The binder, a nanobody, covers a surface of the DUF6968 domain-containing protein from Blastococcus saxobsidens where a glycine-rich strand lies between acidic loops and a helix. Structures and effects on binding are all computed, and none has been measured.

Target sequence: MTMVQQLGQVVAERRLEAVAADGTRTPVTVLIGAPVPDPAGGGDWFCPHRVDGLGEDSAGGAFGVDSLQALLLSVHALRLGLDQRAEEASVRLEWLGLPDTGLTVPPPFLGLRPRG

Starting binder: EVQLVESGGGLVQPGGSLRLSCAASGRTSRIAAMAWFRQAPGQEREFVAGIIVRSGTTLYADSVRGRFTNSRDNSKNTLYLQMNSLRAEDTAVYYCAAAFSFDTGILGIELAYLYWGQGTLVTVSS

Computed backbone of the complex, before any changes:
């Protein structure tokens, strides 16, 4: 429970299953905390997130110029981290029985430069 | 916007040492993680070392653990890579990268990094 203390108010959750080669299924929980103003000031925002049940529990987050950018960047980081940790653990992640986490954020909403 | 400028590369003999620096400037308050990647000729870019800015937590590629030390001077927004016991296979262009997100699972993932320096060449040759 110690890592949850840094998450703040949870605003979104996704429950996944990690599926091993032998068919074993274990629950994985993804939590997104409310974006908050960066306590260092300057007008930036931070969106914390947490993953439980995929190996060691982890916590992370993302900074953004506003609360929405912080949220979208945090979701993008969640997707990348889940994919990497699933590969390392030799499991497939499923959501609603589909072999996809459903955590896709289009590039224009990440603040990345569009290709000309 | 964030600008990253690497320095400290050069020619060194096997067993020698170099210290790389990466100065970050611009709107650096959102930098959550920084890392070093390297690319040898004909190879894909690979992770070397990363750091979560606010906690100081570091991660190293297996090939450099025990030889390289990643550190950051928060007051100067500068990332350092102390490279000791250098080997010929450490020859590469070294890139500094910065991300607005952190999680230990993504420190080594190139796609997590939004800003990149121009690179500094390290040559280890007898």
């Amino acid at each position: 429970m110690t890592m949850v203390q840094q998450l703040g108010q949870v605003v979104a959750e996704r429950r996944l299953e990690a599926v091993a080669a032998d068919g074993t299924r274990t629950p994985v929980t993804v939590l997104i905390g409310a974006p908050v103003p960066d306590p260092a000031g300057g007008g930036d925002w931070f969106c914390p997130h947490r993953v439980d049940g995929l190996g060691e529990d982890s916590a992370g987050g993302a900074f953004g110029v506003d609360s929405l950018q912080a949220l979208l960047l945090s979701v993008h980081a969640l997707r990348l981290g889940l994919d990497q940790r699933a590969e390392e653990a030799s499991v497939r992640l499923e959501w609603l029985g589909l072999p996809d986490t459903g955590l896709t954020v289009p590039p224009p909403f990440l603040g990345l430069r569009p290709r000309g | 916007e964030v600008q990253l400028v690497e320095s400290g590369g050069g020619l060194v003999q096997p067993g020698g040492s170099l210290r790389l620096s990466c100065a970050a400037s611009g709107r650096t308050s959102r930098i959550a993680a920084m890392a070093w990647f390297r690319q040898a000729p004909g190879q894909e870019r690979e992770f070397v070392a990363g750091i979560i800015v606010r906690s100081g937590t570091t991660l190293y590629a297996d090939s450099v653990r025990g030889r390289f030390t990643n550190s950051r001077d928060n007051s100067k927004n500068t990332l350092y890579l102390q490279m000791n016991s250098l080997r010929a296979e450490d020859t590469a262009v070294y890139y500094c990268a910065a991300a607005f997100s952190f999680d230990t699972g993504i420190l080594g993932i190139e796609l997590a990094y939004l800003y990149w320096g121009q690179g500094t060449l390290v040559t280890v040759s007898s």

Numbering is sequential along each chain rather than by an antibody scheme. Initially, the binder's CDR3 forms backbone hydrogen bonds with target Gly61 and Phe63 and rests against the helix, while CDR1 and CDR2 reach target Asp44 and Asp38, respectively. All substitutions are in the binder, and each mutant is built on and compared with the running best.

The R54K mutant is predicted to lose affinity. In CDR2, Arg54 forms a salt bridge with target Asp38 and lies against Phe63, whereas lysine finds no lasting partner. Charge alone thus seems insufficient, and arginine's reach and flat guanidinium group probably matter. A new salt bridge from binder Asp103 to target Arg85 does not compensate, and Arg54 stays.

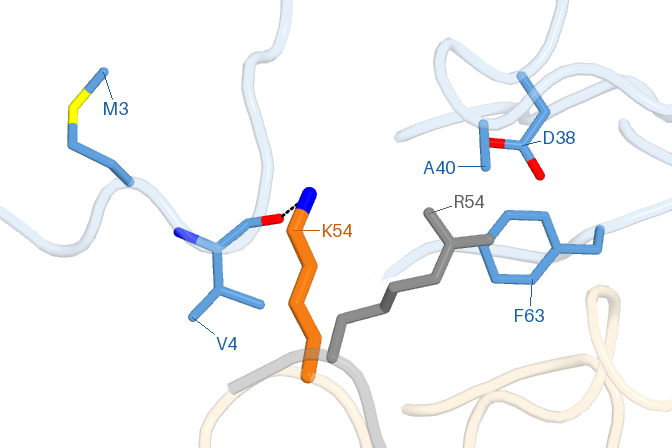
R54K near target Asp38 and Phe63, with the old side chain in gray, the new one in orange and target residues in blue. The close-ups each come from a single predicted structure, whose polar contacts are dashed; a bond that most other predictions lack is treated as absent in the text.

L111E is a predicted improvement on the running best. Leu111 in CDR3 only grazes target His76 and Leu80. Glutamate settles against Leu80 and forms a salt bridge with Arg79, suggesting that a flexible acid suits this partly charged patch. Binder Phe102 also picks up target Val4, and L111E is carried forward.

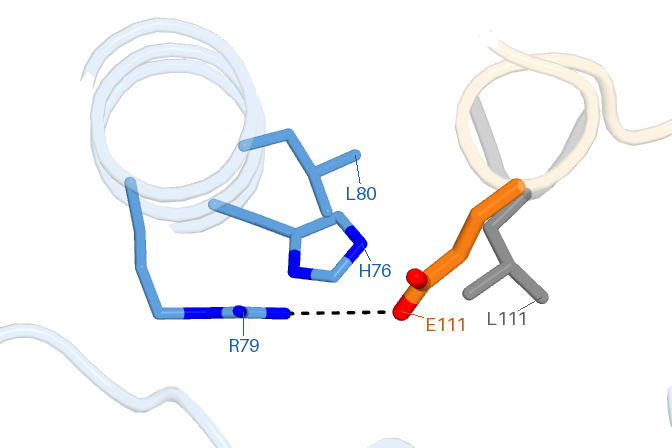
L111E beside target His76, Arg79 and Leu80.

Introduced into CDR3, F100Y gives a modelled affinity that is essentially conserved. Tyrosine preserves the backbone hydrogen bond to target Phe63 and the contact with Leu73, and adds Leu112. Either aromatic ring appears to fit, and Phe100 is retained.

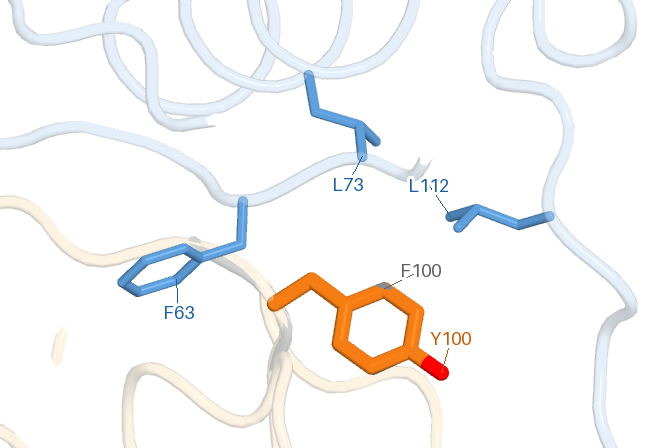
F100Y with target Phe63, Leu73 and Leu112.

Predicted affinity is maintained following S55A, which is not adopted. Neither serine nor alanine at this CDR2 position engages the target consistently. The salt bridge from binder Glu111 to target Arg79 disappears without evident cost, so it may not fully explain the earlier gain.

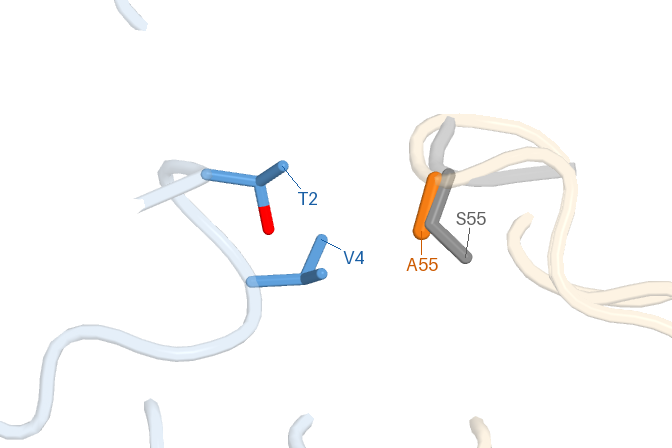
S55A near target Thr2 and Val4.

Per the model, R30S+R54G+F100S probably lowers affinity sharply. Arg30 in CDR1 spans target Asp44, Phe63, Gly64 and Val65 and hydrogen bonds to Gln69, while serine reaches only Phe63. Gly54 gives up Asp38 and Phe63, and Ser100 holds Phe63 but loses Leu73. The binder shifts, and its Ser29 releases target Asp44 as Arg27 takes up that residue. Removing so much side-chain bulk plausibly loosens the fit, though the blame cannot be apportioned. The mutant is discarded.

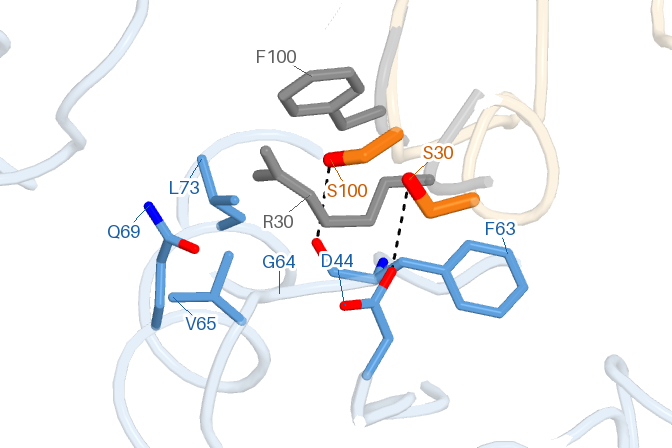
R30S and F100S with target Asp44, Phe63, Gly64, Val65, Gln69 and Leu73.

The S29Y mutant suffers a large loss of predicted affinity and is dropped. Ser29 in CDR1 hydrogen bonds to target Asp44. Tyrosine instead leans on Gly41 and Asp44, and neighbouring binder Arg30 loses target Phe63 and Gly64. A small polar side chain seems better matched to this acidic loop.

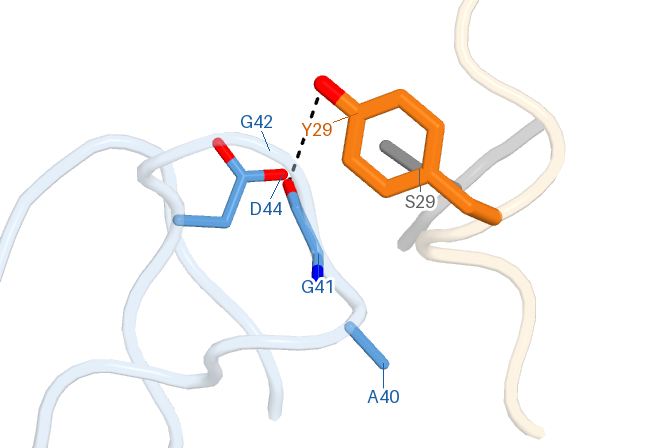
S29Y beside target Ala40, Gly41, Gly42 and Asp44.

R30I+E111W+L114V is a severe predicted regression from the running best. It replaces the binder side chains that meet target Asp44 and Phe63 (Arg30), Arg79 and Leu80 (Glu111), and Leu112 (Leu114). No reliable binding arrangement emerges, so the new contacts cannot be read or any one substitution blamed. None is kept.

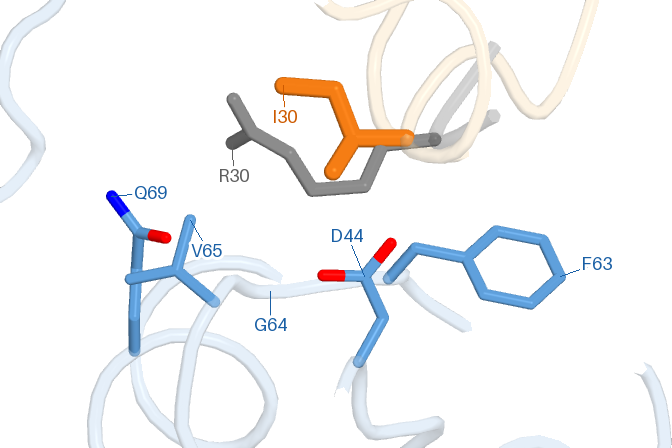
R30I with target Asp44, Phe63, Gly64, Val65 and Gln69.

With E111H, modelled affinity is compromised. Histidine loses the salt bridge to target Arg79 and merely brushes Leu80. Like the original leucine, it makes little contact here, so glutamate's charge, its flexible shape or both may be useful. Glu111 remains.

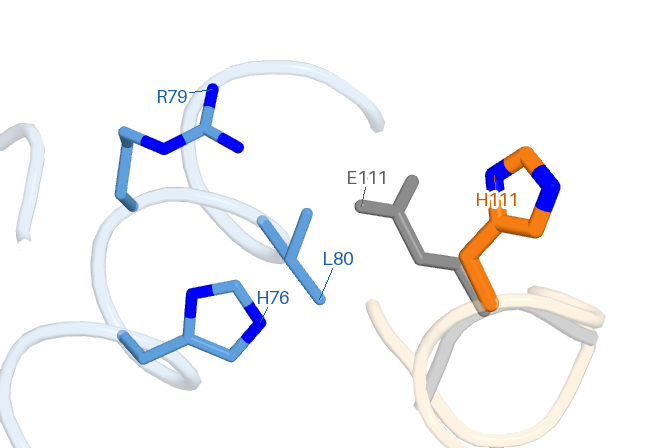
E111H beside target His76, Arg79 and Leu80.

Predicted affinity decreases steeply following S29F. Phenylalanine cannot make the serine's hydrogen bond to target Asp44 and finds no stable contact in exchange. Both aromatic replacements lose this bond, which suggests a need for a compact donor, and Ser29 is kept.

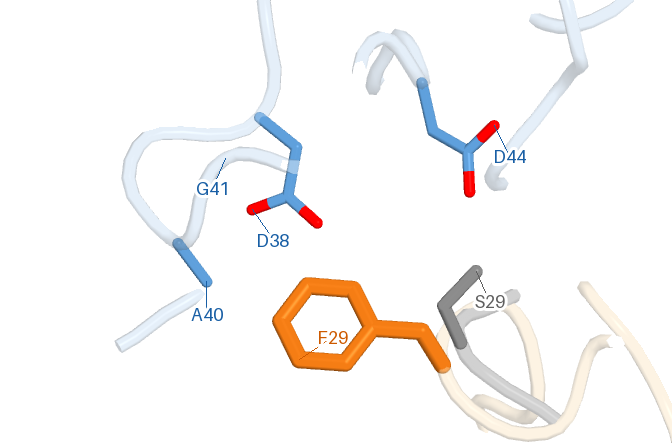
S29F near target Asp38, Ala40, Gly41 and Asp44.

According to the model, D103N probably boosts affinity. Asp103 in CDR3 hydrogen bonds to target His49 and pairs with Arg85. Asparagine keeps His49 and trades the salt bridge for a hydrogen bond to the backbone of Ala77. Its amide can donate to a carbonyl, which may explain the gain without implying that an acid is unwelcome here. Although binder Phe102 loses target Val4, D103N joins L111E in the running best.

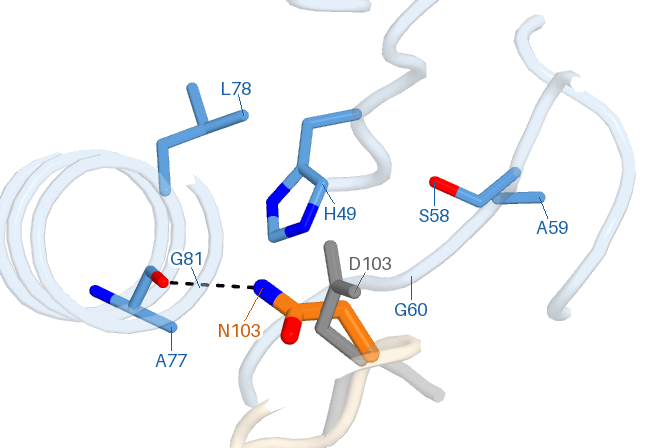
D103N with target His49, Ala59, Gly60 and Ala77.

The I109T mutant roughly keeps its predicted affinity. Ile109 in CDR3 rests on target Gln84, which the smaller threonine only skims, and binder Arg54 gains a contact with target Val4. Close packing at position 109 seems dispensable, and the running best is unchanged.

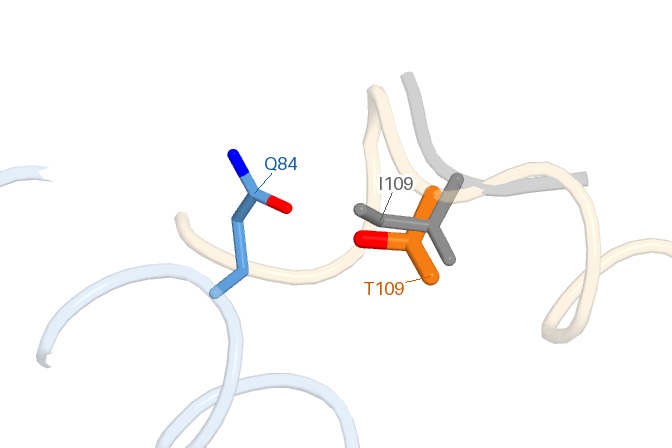
I109T next to target Gln84.

F102Q+N103S+E111M marks a large predicted setback and is rejected. Phe102 in CDR3 ordinarily covers target Phe46, Gly60 and Gly61, Asn103 bonds to His49 and Ala77, and Glu111 lies on Leu80. The mutant cannot be placed on the target with confidence. Losing a ring that lies flat over glycines is a plausible cause, but it is not isolated.

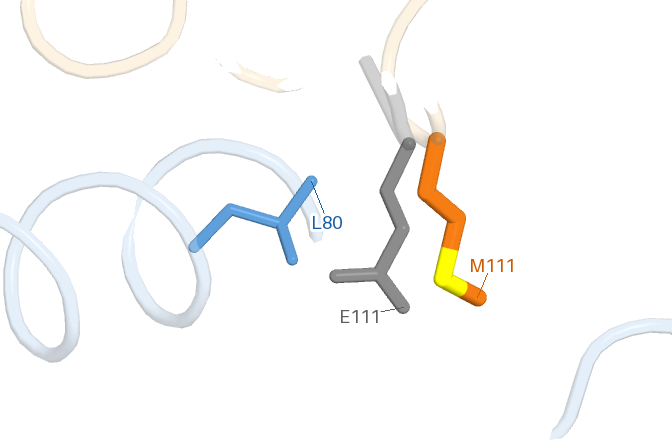
E111M near target Leu80, with the mutant laid onto the earlier design's pose.

Introduced into CDR2, R54I reduces modelled affinity. Isoleucine touches target Val4 but abandons Asp38 and Phe63. Since lysine loses the same partners, the site appears to favor arginine's combination of charge and planar surface, and Arg54 is retained.

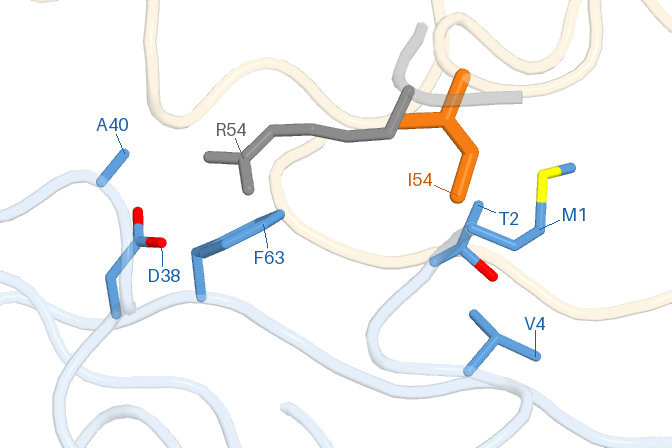
R54I among target Val4, Asp38, Ala40 and Phe63.

Following F100Y, now alongside Asn103, predicted affinity is again about level. Both rings contact target Leu112, and the backbone hydrogen bond to Phe63 persists. Tyrosine adds Leu73, and binder Phe102 regains target Val4, but neither brings a clear benefit. The substitution is not adopted here.

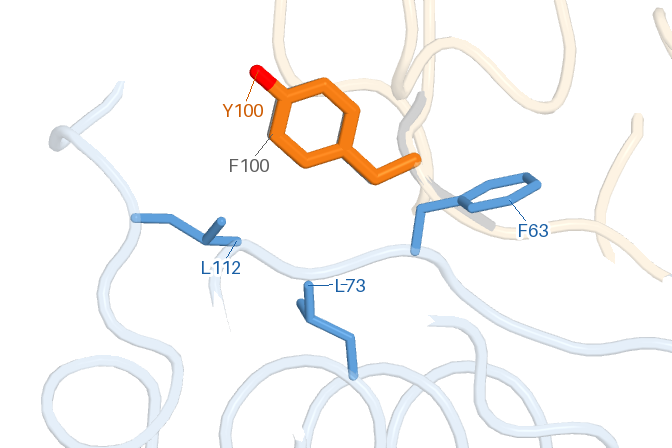
F100Y with target Phe63, Leu73 and Leu112.

Per the model, T57S+N103E+L114N probably weakens binding greatly. Position 57 in CDR2 has no persistent contact before or after, and Asn114 still meets target Leu112, though with a polar side chain. Glu103 exchanges target His49 and Ala77 for Ser58 and Arg85, while binder Arg30 swaps its salt bridge with target Asp44 for a hydrogen bond to Gln69. Any of these changes could contribute, and the mutant is set aside.

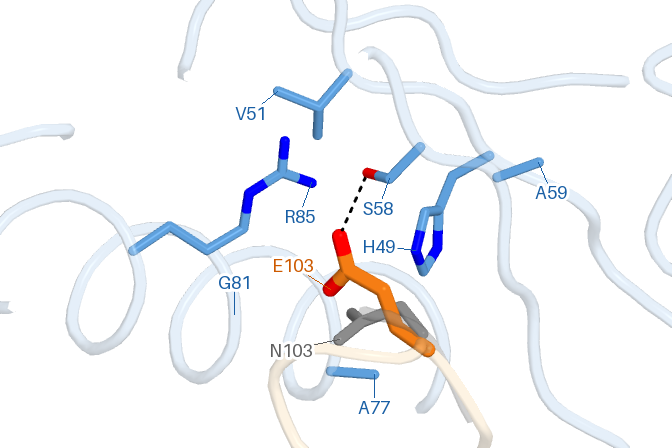
N103E with target His49, Ser58, Ala77 and Arg85.

The F102S+I106V+Y115W mutant loses much of its predicted affinity and is not kept. In CDR3, it removes the ring over target Phe46, Gly60 and Gly61, shortens the side chain against Ala77 and Leu80, and enlarges one that has no regular contact. No dependable complex is obtained. Suspicion again falls on the loss of Phe102, still without a test of it alone.

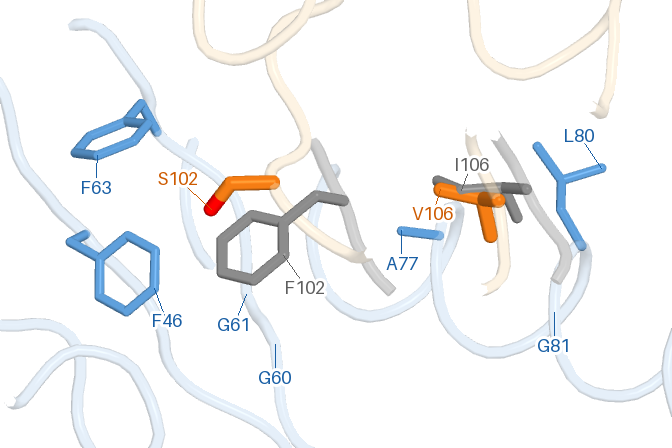
F102S and I106V with target Phe46, Gly60, Gly61, Ala77 and Leu80.

F100Y+N103E+I109T is a predicted advance on the running best and is adopted. Tyr100 keeps target Phe63 and Leu112, and Thr109 lightly touches Leu80 and Gln84. Glu103 gives up Ala77 but, unlike in the earlier glutamate mutant, hydrogen bonds to His49 and lies against it. Binder Ile106 leaves target Leu80, while Thr104 gains packing and backbone hydrogen bonding with target Ala59, extending the strand pairing. F100Y and I109T are each neutral alone, but N103E is never isolated, so the credit belongs to the combination.

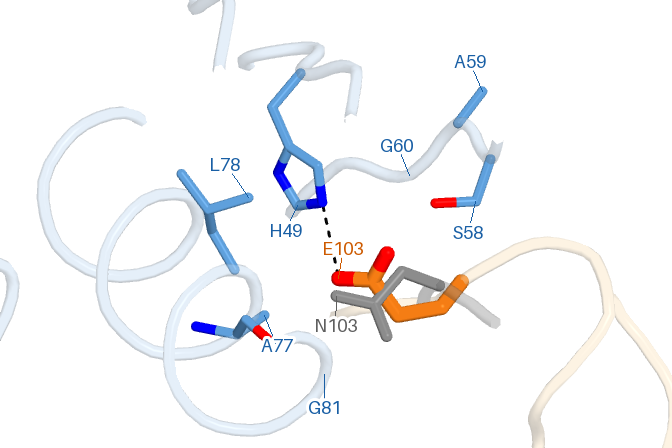
N103E with target His49, Ser58, Ala59, Gly60 and Ala77.

This mutant is the best overall. It differs from the start by F100Y+D103E+I109T+L111E, has a confidently modelled interface and is predicted to bind far better.

Final binder: EVQLVESGGGLVQPGGSLRLSCAASGRTSRIAAMAWFRQAPGQEREFVAGIIVRSGTTLYADSVRGRFTNSRDNSKNTLYLQMNSLRAEDTAVYYCAAAYSFETGILGTEEAYLYWGQGTLVTVSS

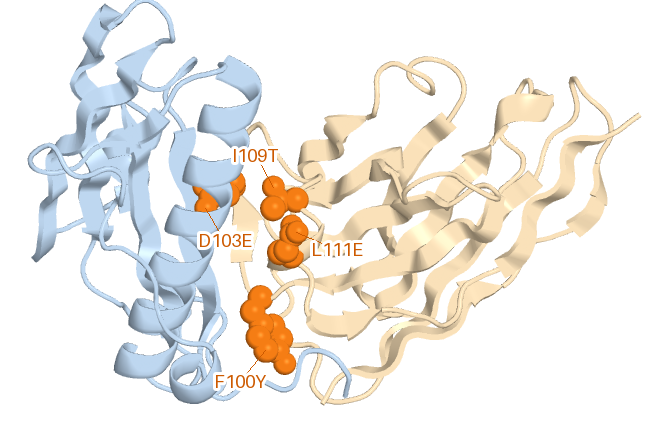
The final complex, with the target in pale blue, the binder in pale orange and side chains that differ from the start as orange spheres.

The predictions favor a binder whose CDR3 backbone pairs with target Ala59, Gly61 and Phe63. Along that stretch, the best designs carry either phenylalanine or tyrosine at binder position 100, phenylalanine at 102 over target Phe46 and the glycines, and a polar side chain at 103 that holds target His49. Glutamate is preferred at binder position 111, against target Leu80, although its salt bridge to Arg79 is absent from the final complex. The target's acidic loops favor binder Ser29 at Asp44 and Arg54 at Asp38, while binder positions 55 and 109 tolerate the smaller side chains tried.

The predictions argue against aromatic residues at binder position 29, lysine or isoleucine at 54, and histidine at 111. Binder Arg30, Phe102 and Leu114 also look worth preserving, since every mutant replacing them fares much worse, though always with other substitutions present.